# Mutating a helical minibinder against YbaB

The target is the DNA-binding protein YbaB from Streptosporangiaceae.

Target sequence: MTWRGEPFSPTGDPEVDQVLETLAAQTAQFEEVGRRLSATLGRGEAEDGRVVVEVRTGGSLASLRLDPHALTLGPDVLAAAILSAAKEAETNAANRAEAVMRPLLGDDRPRPPTGDR

Starting binder sequence: NEEDEEDEVLEEIAKELKKRLRKAMKLMKSVKKWGARSGKNRELVEKILKKILRFAKLIAKVAKKVLEIMRERRRRRNQ

Structure prediction before any mutation:
Amino acid sequence: MTWRGEPFSPTGDPEVDQVLETLAAQTAQFEEVGRRLSATLGRGEAEDGRVVVEVRTGGSLASLRLDPHALTLGPDVLAAAILSAAKEAETNAANRAEAVMRPLLGDDRPRPPTGDR
Amino acid sequence: NEEDEEDEVLEEIAKELKKRLRKAMKLMKSVKKWGARSGKNRELVEKILKKILRFAKLIAKVAKKVLEIMRERRRRRNQ
Repeated sequence: MTWRGEPFSPTGDPEVDQVLETLAAQTAQFEEVGRRLSATLGRGEAEDGRVVVEVRTGGSLASLRLDPHALTLGPDVLAAAILSAAKEAETNAANRAEAVMRPLLGDDRPRPPTGDR
Repeated sequence: NEEDEEDEVLEEIAKELKKRLRKAMKLMKSVKKWGARSGKNRELVEKILKKILRFAKLIAKVAKKVLEIMRERRRRRNQ
């Protein structure tokens, strides 16, 4: 199943119908960015991959995985490792979110809706 | 009949426009959250928000026009 920016049915007003056509073309782009941002996770690791953290682009924790060998670190070292992995995950999530959104800015769309000139 | 079908089309268009407006507003919230946490690319965040806001304003403008068309048709038909 493929998503498409489906055209709207005509309203009978030519100016409205023209704008609706433009909207249909633009909606697919913004919906794809929104979908990709919602699915974006940042990943961080510590202790040679024995501690793995994933965060969402808004910063909330998505997962924490601890290899059984990580449990031998003791509570203070383990807590520091988790915080280190989380910091890396936040940086990774921010970079991935930027990549998802970059096409909105550096992209020469065939029909930007600007009437300048 | 034909007039009932045209009114149903206009109502569907209005519902879809409201849905797309809500999605655009949700996307802006997500971008603001990302910008606040990244801390570094304020110009990038502002440019992205400006594009989404322009898109949302276009949706709102068209939705108002569709609702006006619906009201005008209902007035002519009810009286």

All structures and binding effects described here are computed estimates, which only experiments could confirm.

## Along the target's N-terminal loop and the helix that follows

The first design makes L10A in helix 1 of the starting binder, our initial template, and predicted affinity is essentially unchanged. Leu10 rests against Thr11 in a target loop, whereas alanine has no lasting partner. Elsewhere, some leucine and valine packing is lost while binder Lys40 gains polar contacts with target Asn95 and Glu98, which may offset it. The template keeps Leu10.

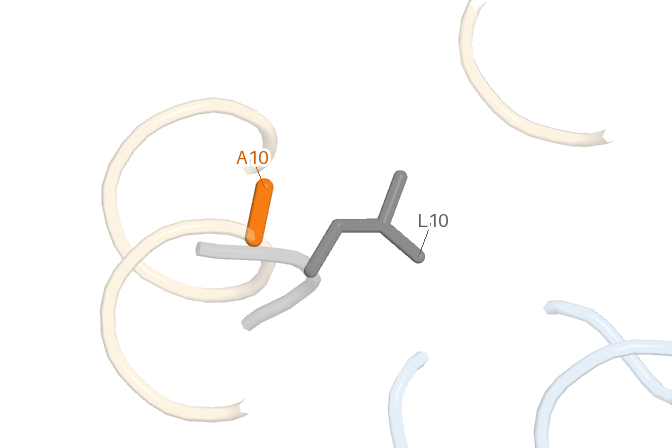
L10A, with the old side chain in gray laid onto the pose of the new one in orange; target residues, otherwise blue, are too distant to appear. Dashes in these pictures mark polar contacts in a single prediction; only those that persist from model to model count as bonds in the text.

With V62L in helix 2, predicted affinity falls sharply. Val62 sits against a hydrophobic patch of target Val19, Leu20 and Leu23, and the leucine variant cannot be placed reliably on the target. Both side chains are nonpolar, so leucine's length or shape is the likelier problem. Valine stays.

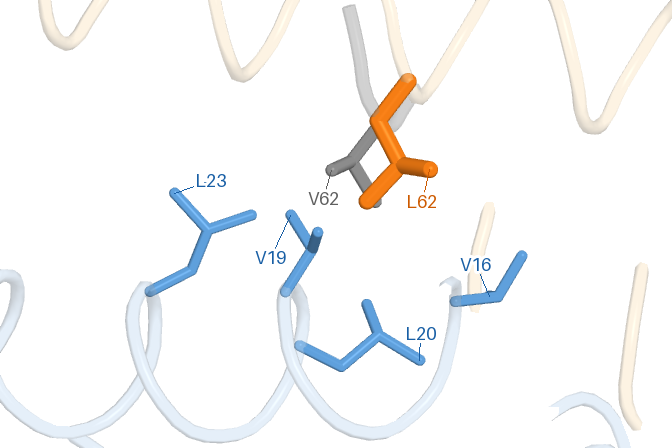
V62L beside target Val16, Val19, Leu20 and Leu23.

R54F, also in helix 2, brings a predicted loss and is not kept. Neither Arg54 nor the phenylalanine holds a stable contact with the target, so the contacts do not explain the result.

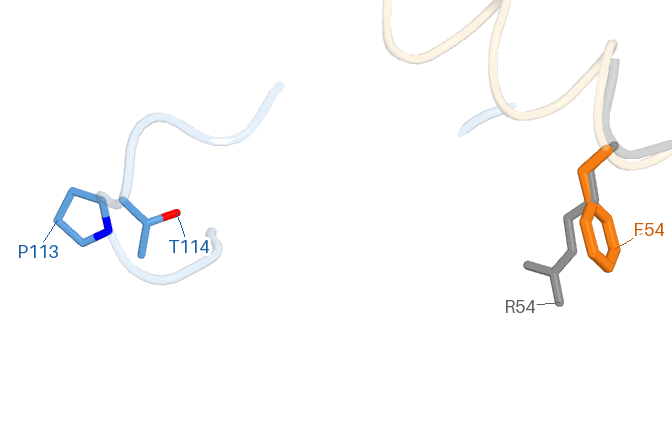
R54F with target Pro113 and Thr114.

The next design carries I59F, and the modelled interface deteriorates severely. Ile59 in helix 2 meets target Leu23, one aliphatic side chain against another. With phenylalanine no dependable binding arrangement emerges, suggesting that a rigid ring does not fit this space. The template is unchanged.

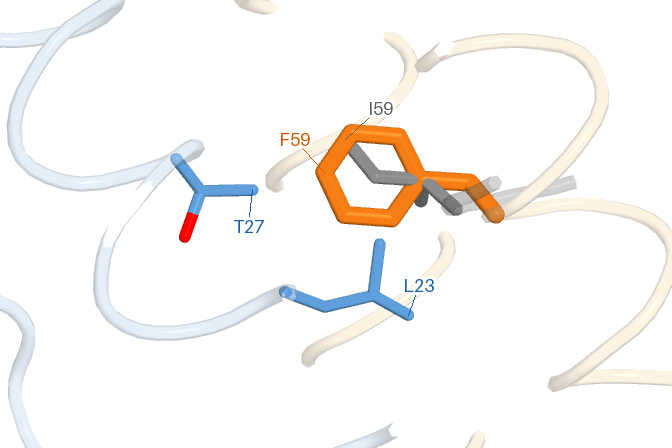
I59F near target Leu23 and Thr27.

Predicted affinity falls with R20A in helix 1. Arg20 lies against target Phe8 and Thr27 and hydrogen-bonds to the latter, while alanine keeps only the Thr27 packing. Binder Ile13, Glu16 and Leu17 also lose hold of Phe8, and Ile13 picks up target Trp3 and Pro10. So small a side chain may leave this region poorly supported, and Arg20 remains.

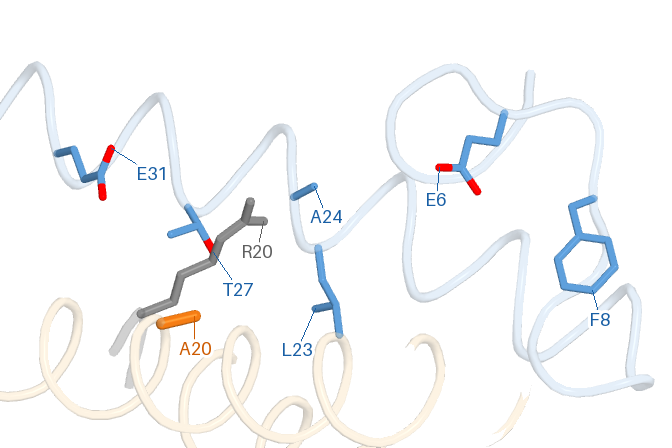
R20A among target Glu6, Phe8, Leu23, Ala24, Thr27 and Glu31.

L17I, a turn earlier on the same helix, gives a large predicted loss. Leu17 contacts target Phe8 and Leu20, but its isomer leaves the binder without a convincing placement. Isoleucine branches closer to the backbone, which could disturb the packing or the helix itself even at equal size. The mutation is dropped.

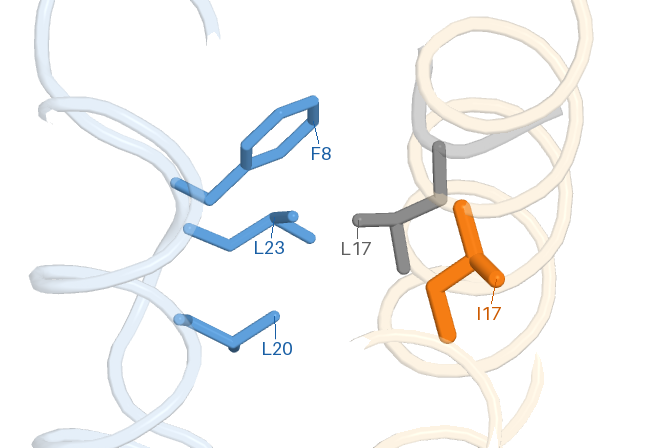
L17I with target Phe8, Leu20 and Leu23.

Back on helix 2, I59V makes predicted affinity fall steeply. Valine is only a methylene group smaller than isoleucine, yet it merely grazes target Leu23, where Ile59 is firmly seated. Together with I59F, this suggests a closely fitted site that tolerates neither more bulk nor less. Ile59 is retained.

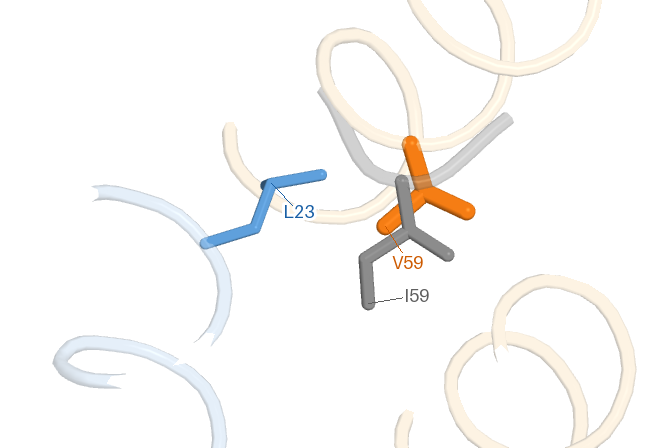
I59V opposite target Leu23.

## Around target Met101, Leu104 and Phe30

The modelled interface deteriorates greatly with K51Y. In the template, Lys51 of helix 2 runs along target Leu104 and hydrogen-bonds to its backbone; the tyrosine design yields no trustworthy complex. A stiff ring probably cannot reproduce lysine's combination of a flexible nonpolar stem and a charged tip. Lysine stays.

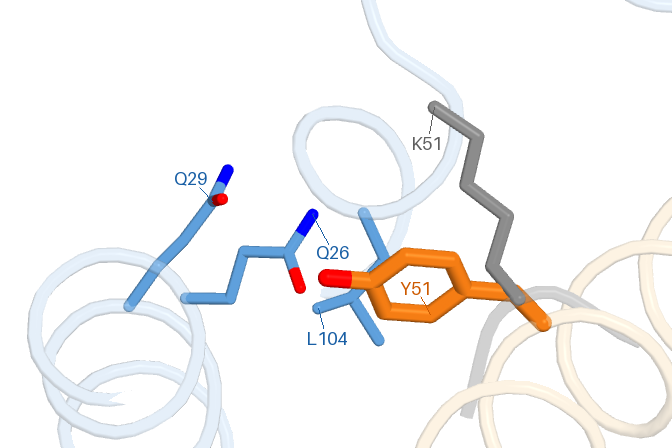
K51Y with target Gln26, Gln29 and Leu104.

L44F changes a residue near the start of helix 2, and predicted affinity rises. Leu44 touches target Glu98 and Leu105, and phenylalanine keeps both while also reaching Met101 and Arg102. The broader ring plausibly covers more of this helix face, including the nonpolar stems of its charged residues. Nearby, binder Lys40 gains packing with target Ala94, a hydrogen bond to Asn95 and a salt bridge to Glu98. This design becomes the template.

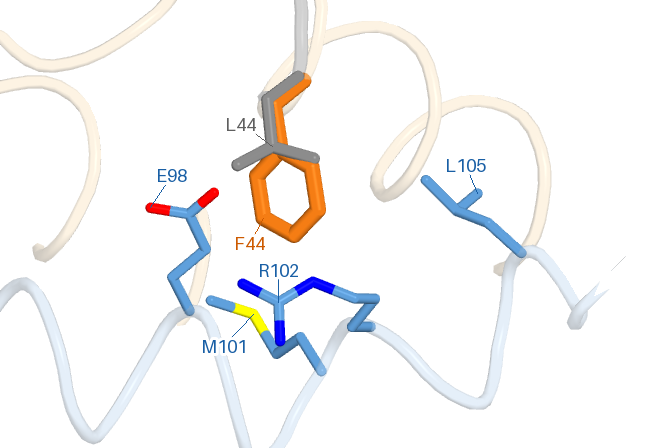
L44F against target Glu98, Met101, Arg102 and Leu105.

Adding L27F in helix 1 produces a predicted loss. Leu27 leans on target Phe30, and the ring extends further to Val33, Leu37 and Leu104, but binder Val31 loses its contact with target Met101. The extra bulk may wedge neighbouring surfaces apart, so touching more residues need not mean fitting better. The template keeps Leu27.

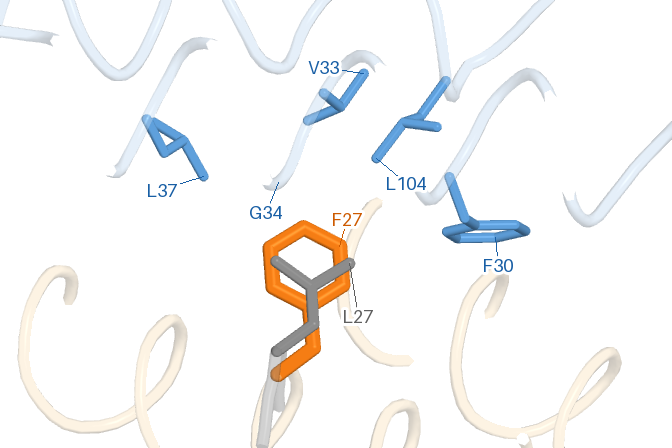
L27F amid target Phe30, Val33, Gly34, Leu37 and Leu104.

W34F, further along helix 1, leaves the modelled interface about as good as before. Trp34 covers target Ala94, Ala97, Glu98 and Met101, and phenylalanine holds all but Glu98. A smaller ring seems sufficient for this alanine and methionine surface, but it offers no advantage and is not adopted.

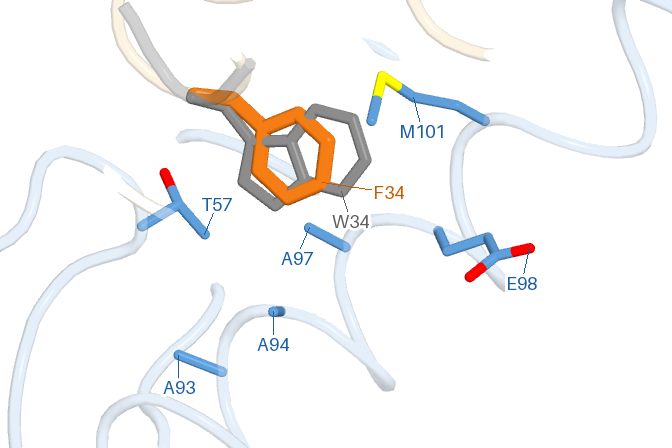
W34F with target Thr57, Ala93, Ala94, Ala97, Glu98 and Met101.

## The centre at target Thr27 and the ends of the interface

Predicted affinity holds steady with R20T. In this template, Arg20 contacts target Trp3, Phe8 and Thr27, with a hydrogen bond to Thr27. Threonine retains just the Thr27 packing, and binder Ile13 parts from Phe8. Alanine gave up similar contacts and fared worse, so those losses alone do not explain the difference; threonine's extra volume or the changed template may matter. Arg20 stays.

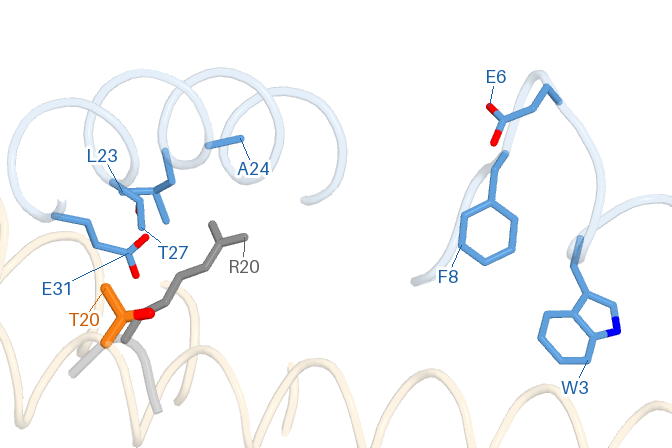
R20T among target Trp3, Glu6, Phe8, Leu23, Ala24, Thr27 and Glu31.

With V66T, late in helix 2, the modelled interface deteriorates. Either side chain only brushes target Val16, and far away binder Arg37 loses contact with target Gly58. The local contacts offer no clear cause, though a hydroxyl in place of a methyl might weaken the binder's own hydrophobic packing. Val66 is kept.

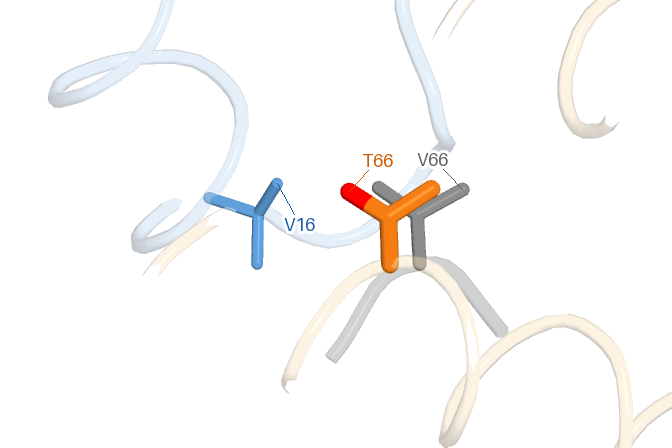
V66T next to target Val16.

W34M yields neither a predicted gain nor a loss. Methionine keeps target Ala97 and Met101 and exchanges Ala94 and Glu98 for Thr57. Binder Lys40 lets go of target Ala94 and Asn95, while binder Asn41 forms a hydrogen bond to Glu98. A sizeable nonpolar side chain apparently serves here without being aromatic. The template still carries Trp34.

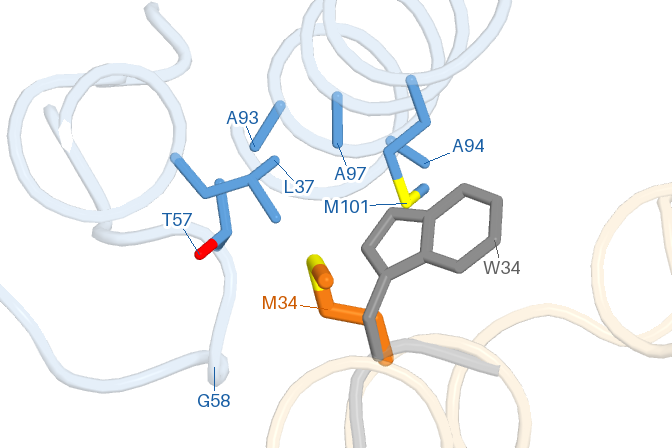
W34M with target Leu37, Thr57, Gly58, Ala93, Ala94, Ala97 and Met101.

The next design makes F55H in the middle of helix 2, and the modelled interface improves. Phe55 contacts target Leu23, Gln26, Thr27 and Phe30. Histidine gives up Leu23 but keeps the rest and hydrogen-bonds to Gln26, so a polar ring may better match this partly polar patch. Binder Lys23 and Lys51 gain packing against target Glu31 and Phe30 respectively, while binder Arg20 loses its hydrogen bond to Thr27. F55H joins L44F in the template.

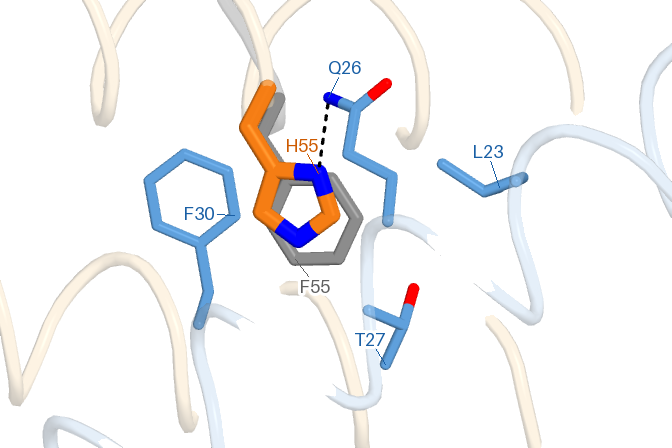
F55H against target Leu23, Gln26, Thr27 and Phe30.

Repeated on the new template, W34F again leaves predicted affinity level. Here Trp34 donates a hydrogen bond to the backbone of target Ala94. Phenylalanine loses that bond and the Glu98 contact but still covers Ala94, Ala97 and Met101, and binder Glu16 picks up target Phe8. The hydrogen bond appears dispensable, though the mutation is not carried forward.

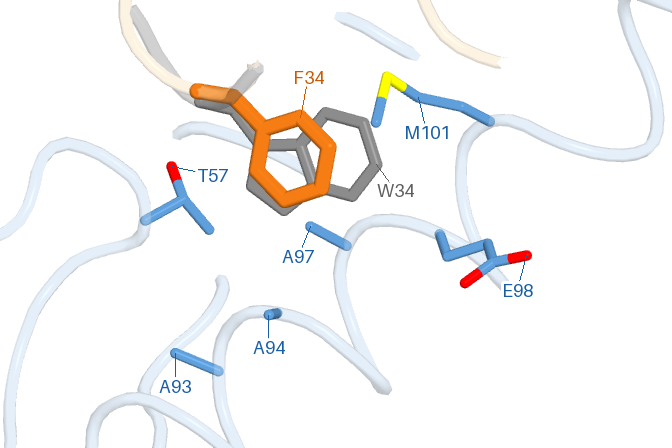
W34F beside target Thr57, Ala93, Ala94, Ala97, Glu98 and Met101.

R20F causes a large predicted loss. Arg20 now touches only target Thr27, whereas phenylalanine engages Leu23, Gln26 and Phe30, and the binder shifts on the target. New contacts form, but binder Leu10, Leu17 and Lys33 separate from target Thr11, Leu20 and Gly58 respectively. The ring seems to find its own packing at the expense of helix 1's alignment. Arginine remains.

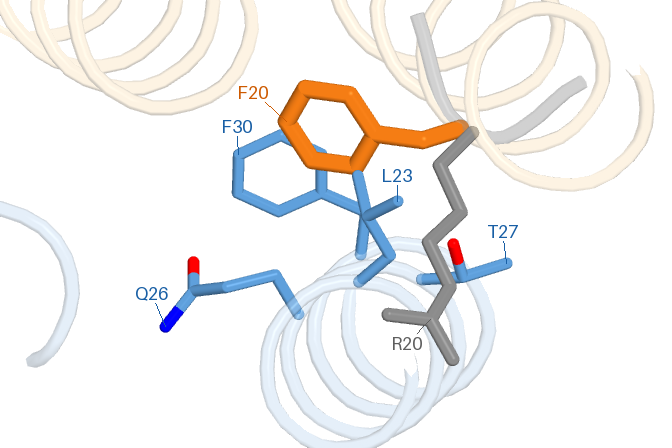
R20F, with the old binder laid onto the new pose, near target Leu23, Gln26 and Phe30.

## Binder helix 2 against the target's leucines

Predicted affinity falls with I48M. Isoleucine and methionine both contact target Met101, Leu104 and Leu105, so a change of partners is not the cause. The more flexible methionine may fill the patch less snugly or cost more to hold in place. The template keeps Ile48.

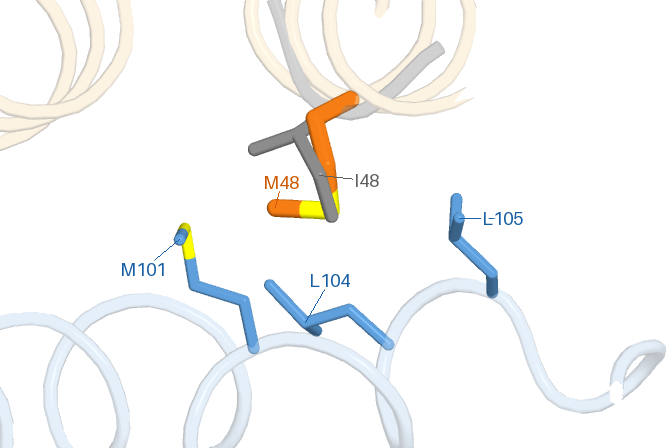
I48M against target Met101, Leu104 and Leu105.

With I59R, the modelled interface deteriorates drastically. Where Ile59 sits against target Leu23, arginine brings a long, charged side chain, and the binder's position becomes uncertain. As with phenylalanine and valine, the likely reason is a poor match to a snug nonpolar site. The mutation is discarded.

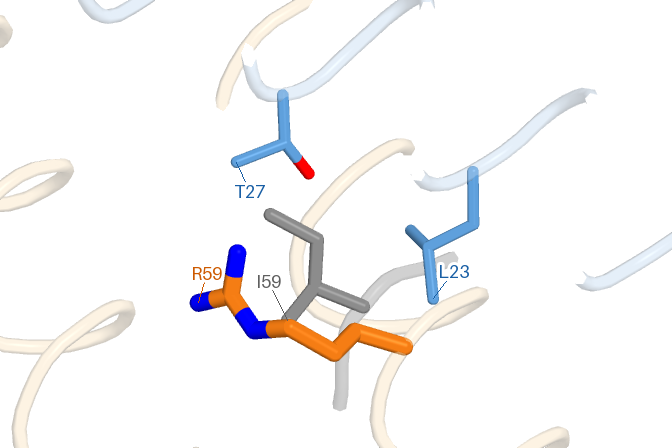
I59R near target Leu23 and Thr27.

## What the YbaB surface wants from a binder

The best design carries L44F and F55H. Its complex is modelled with confidence, and it represents a large predicted gain over the starting binder.

Final binder sequence: NEEDEEDEVLEEIAKELKKRLRKAMKLMKSVKKWGARSGKNREFVEKILKKILRHAKLIAKVAKKVLEIMRERRRRRNQ

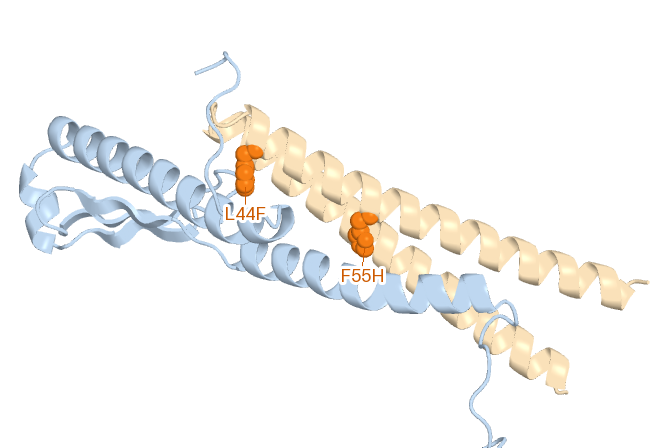
The final complex, with the target in pale blue, the binder in pale orange and the side chains from L44F and F55H as orange spheres.

The predictions favor closely fitted aliphatic side chains against target Val19, Leu20 and Leu23. Binder Leu17, Ile59 and Val62 supply them, and every replacement tried there, however conservative, brings a large predicted loss.

On the target helix from Ala94 to Leu105, the predictions favor phenylalanine over leucine at binder position 44, isoleucine over methionine at 48 and lysine over tyrosine at 51. Position 34 is more permissive, with tryptophan, phenylalanine and methionine serving about equally. Near target Gln26, Thr27 and Phe30, they favor histidine at binder position 55, a ring that can both pack and hydrogen-bond.

The models argue against phenylalanine at binder positions 20, 27 and 59, even where it reaches more target residues. Position 20 accepts arginine or threonine, but alanine is a predicted loss, whereas position 10 tolerates alanine. Binder Arg54 and Val66 are also worth keeping, since a residue with little or no target contact can still affect predicted affinity.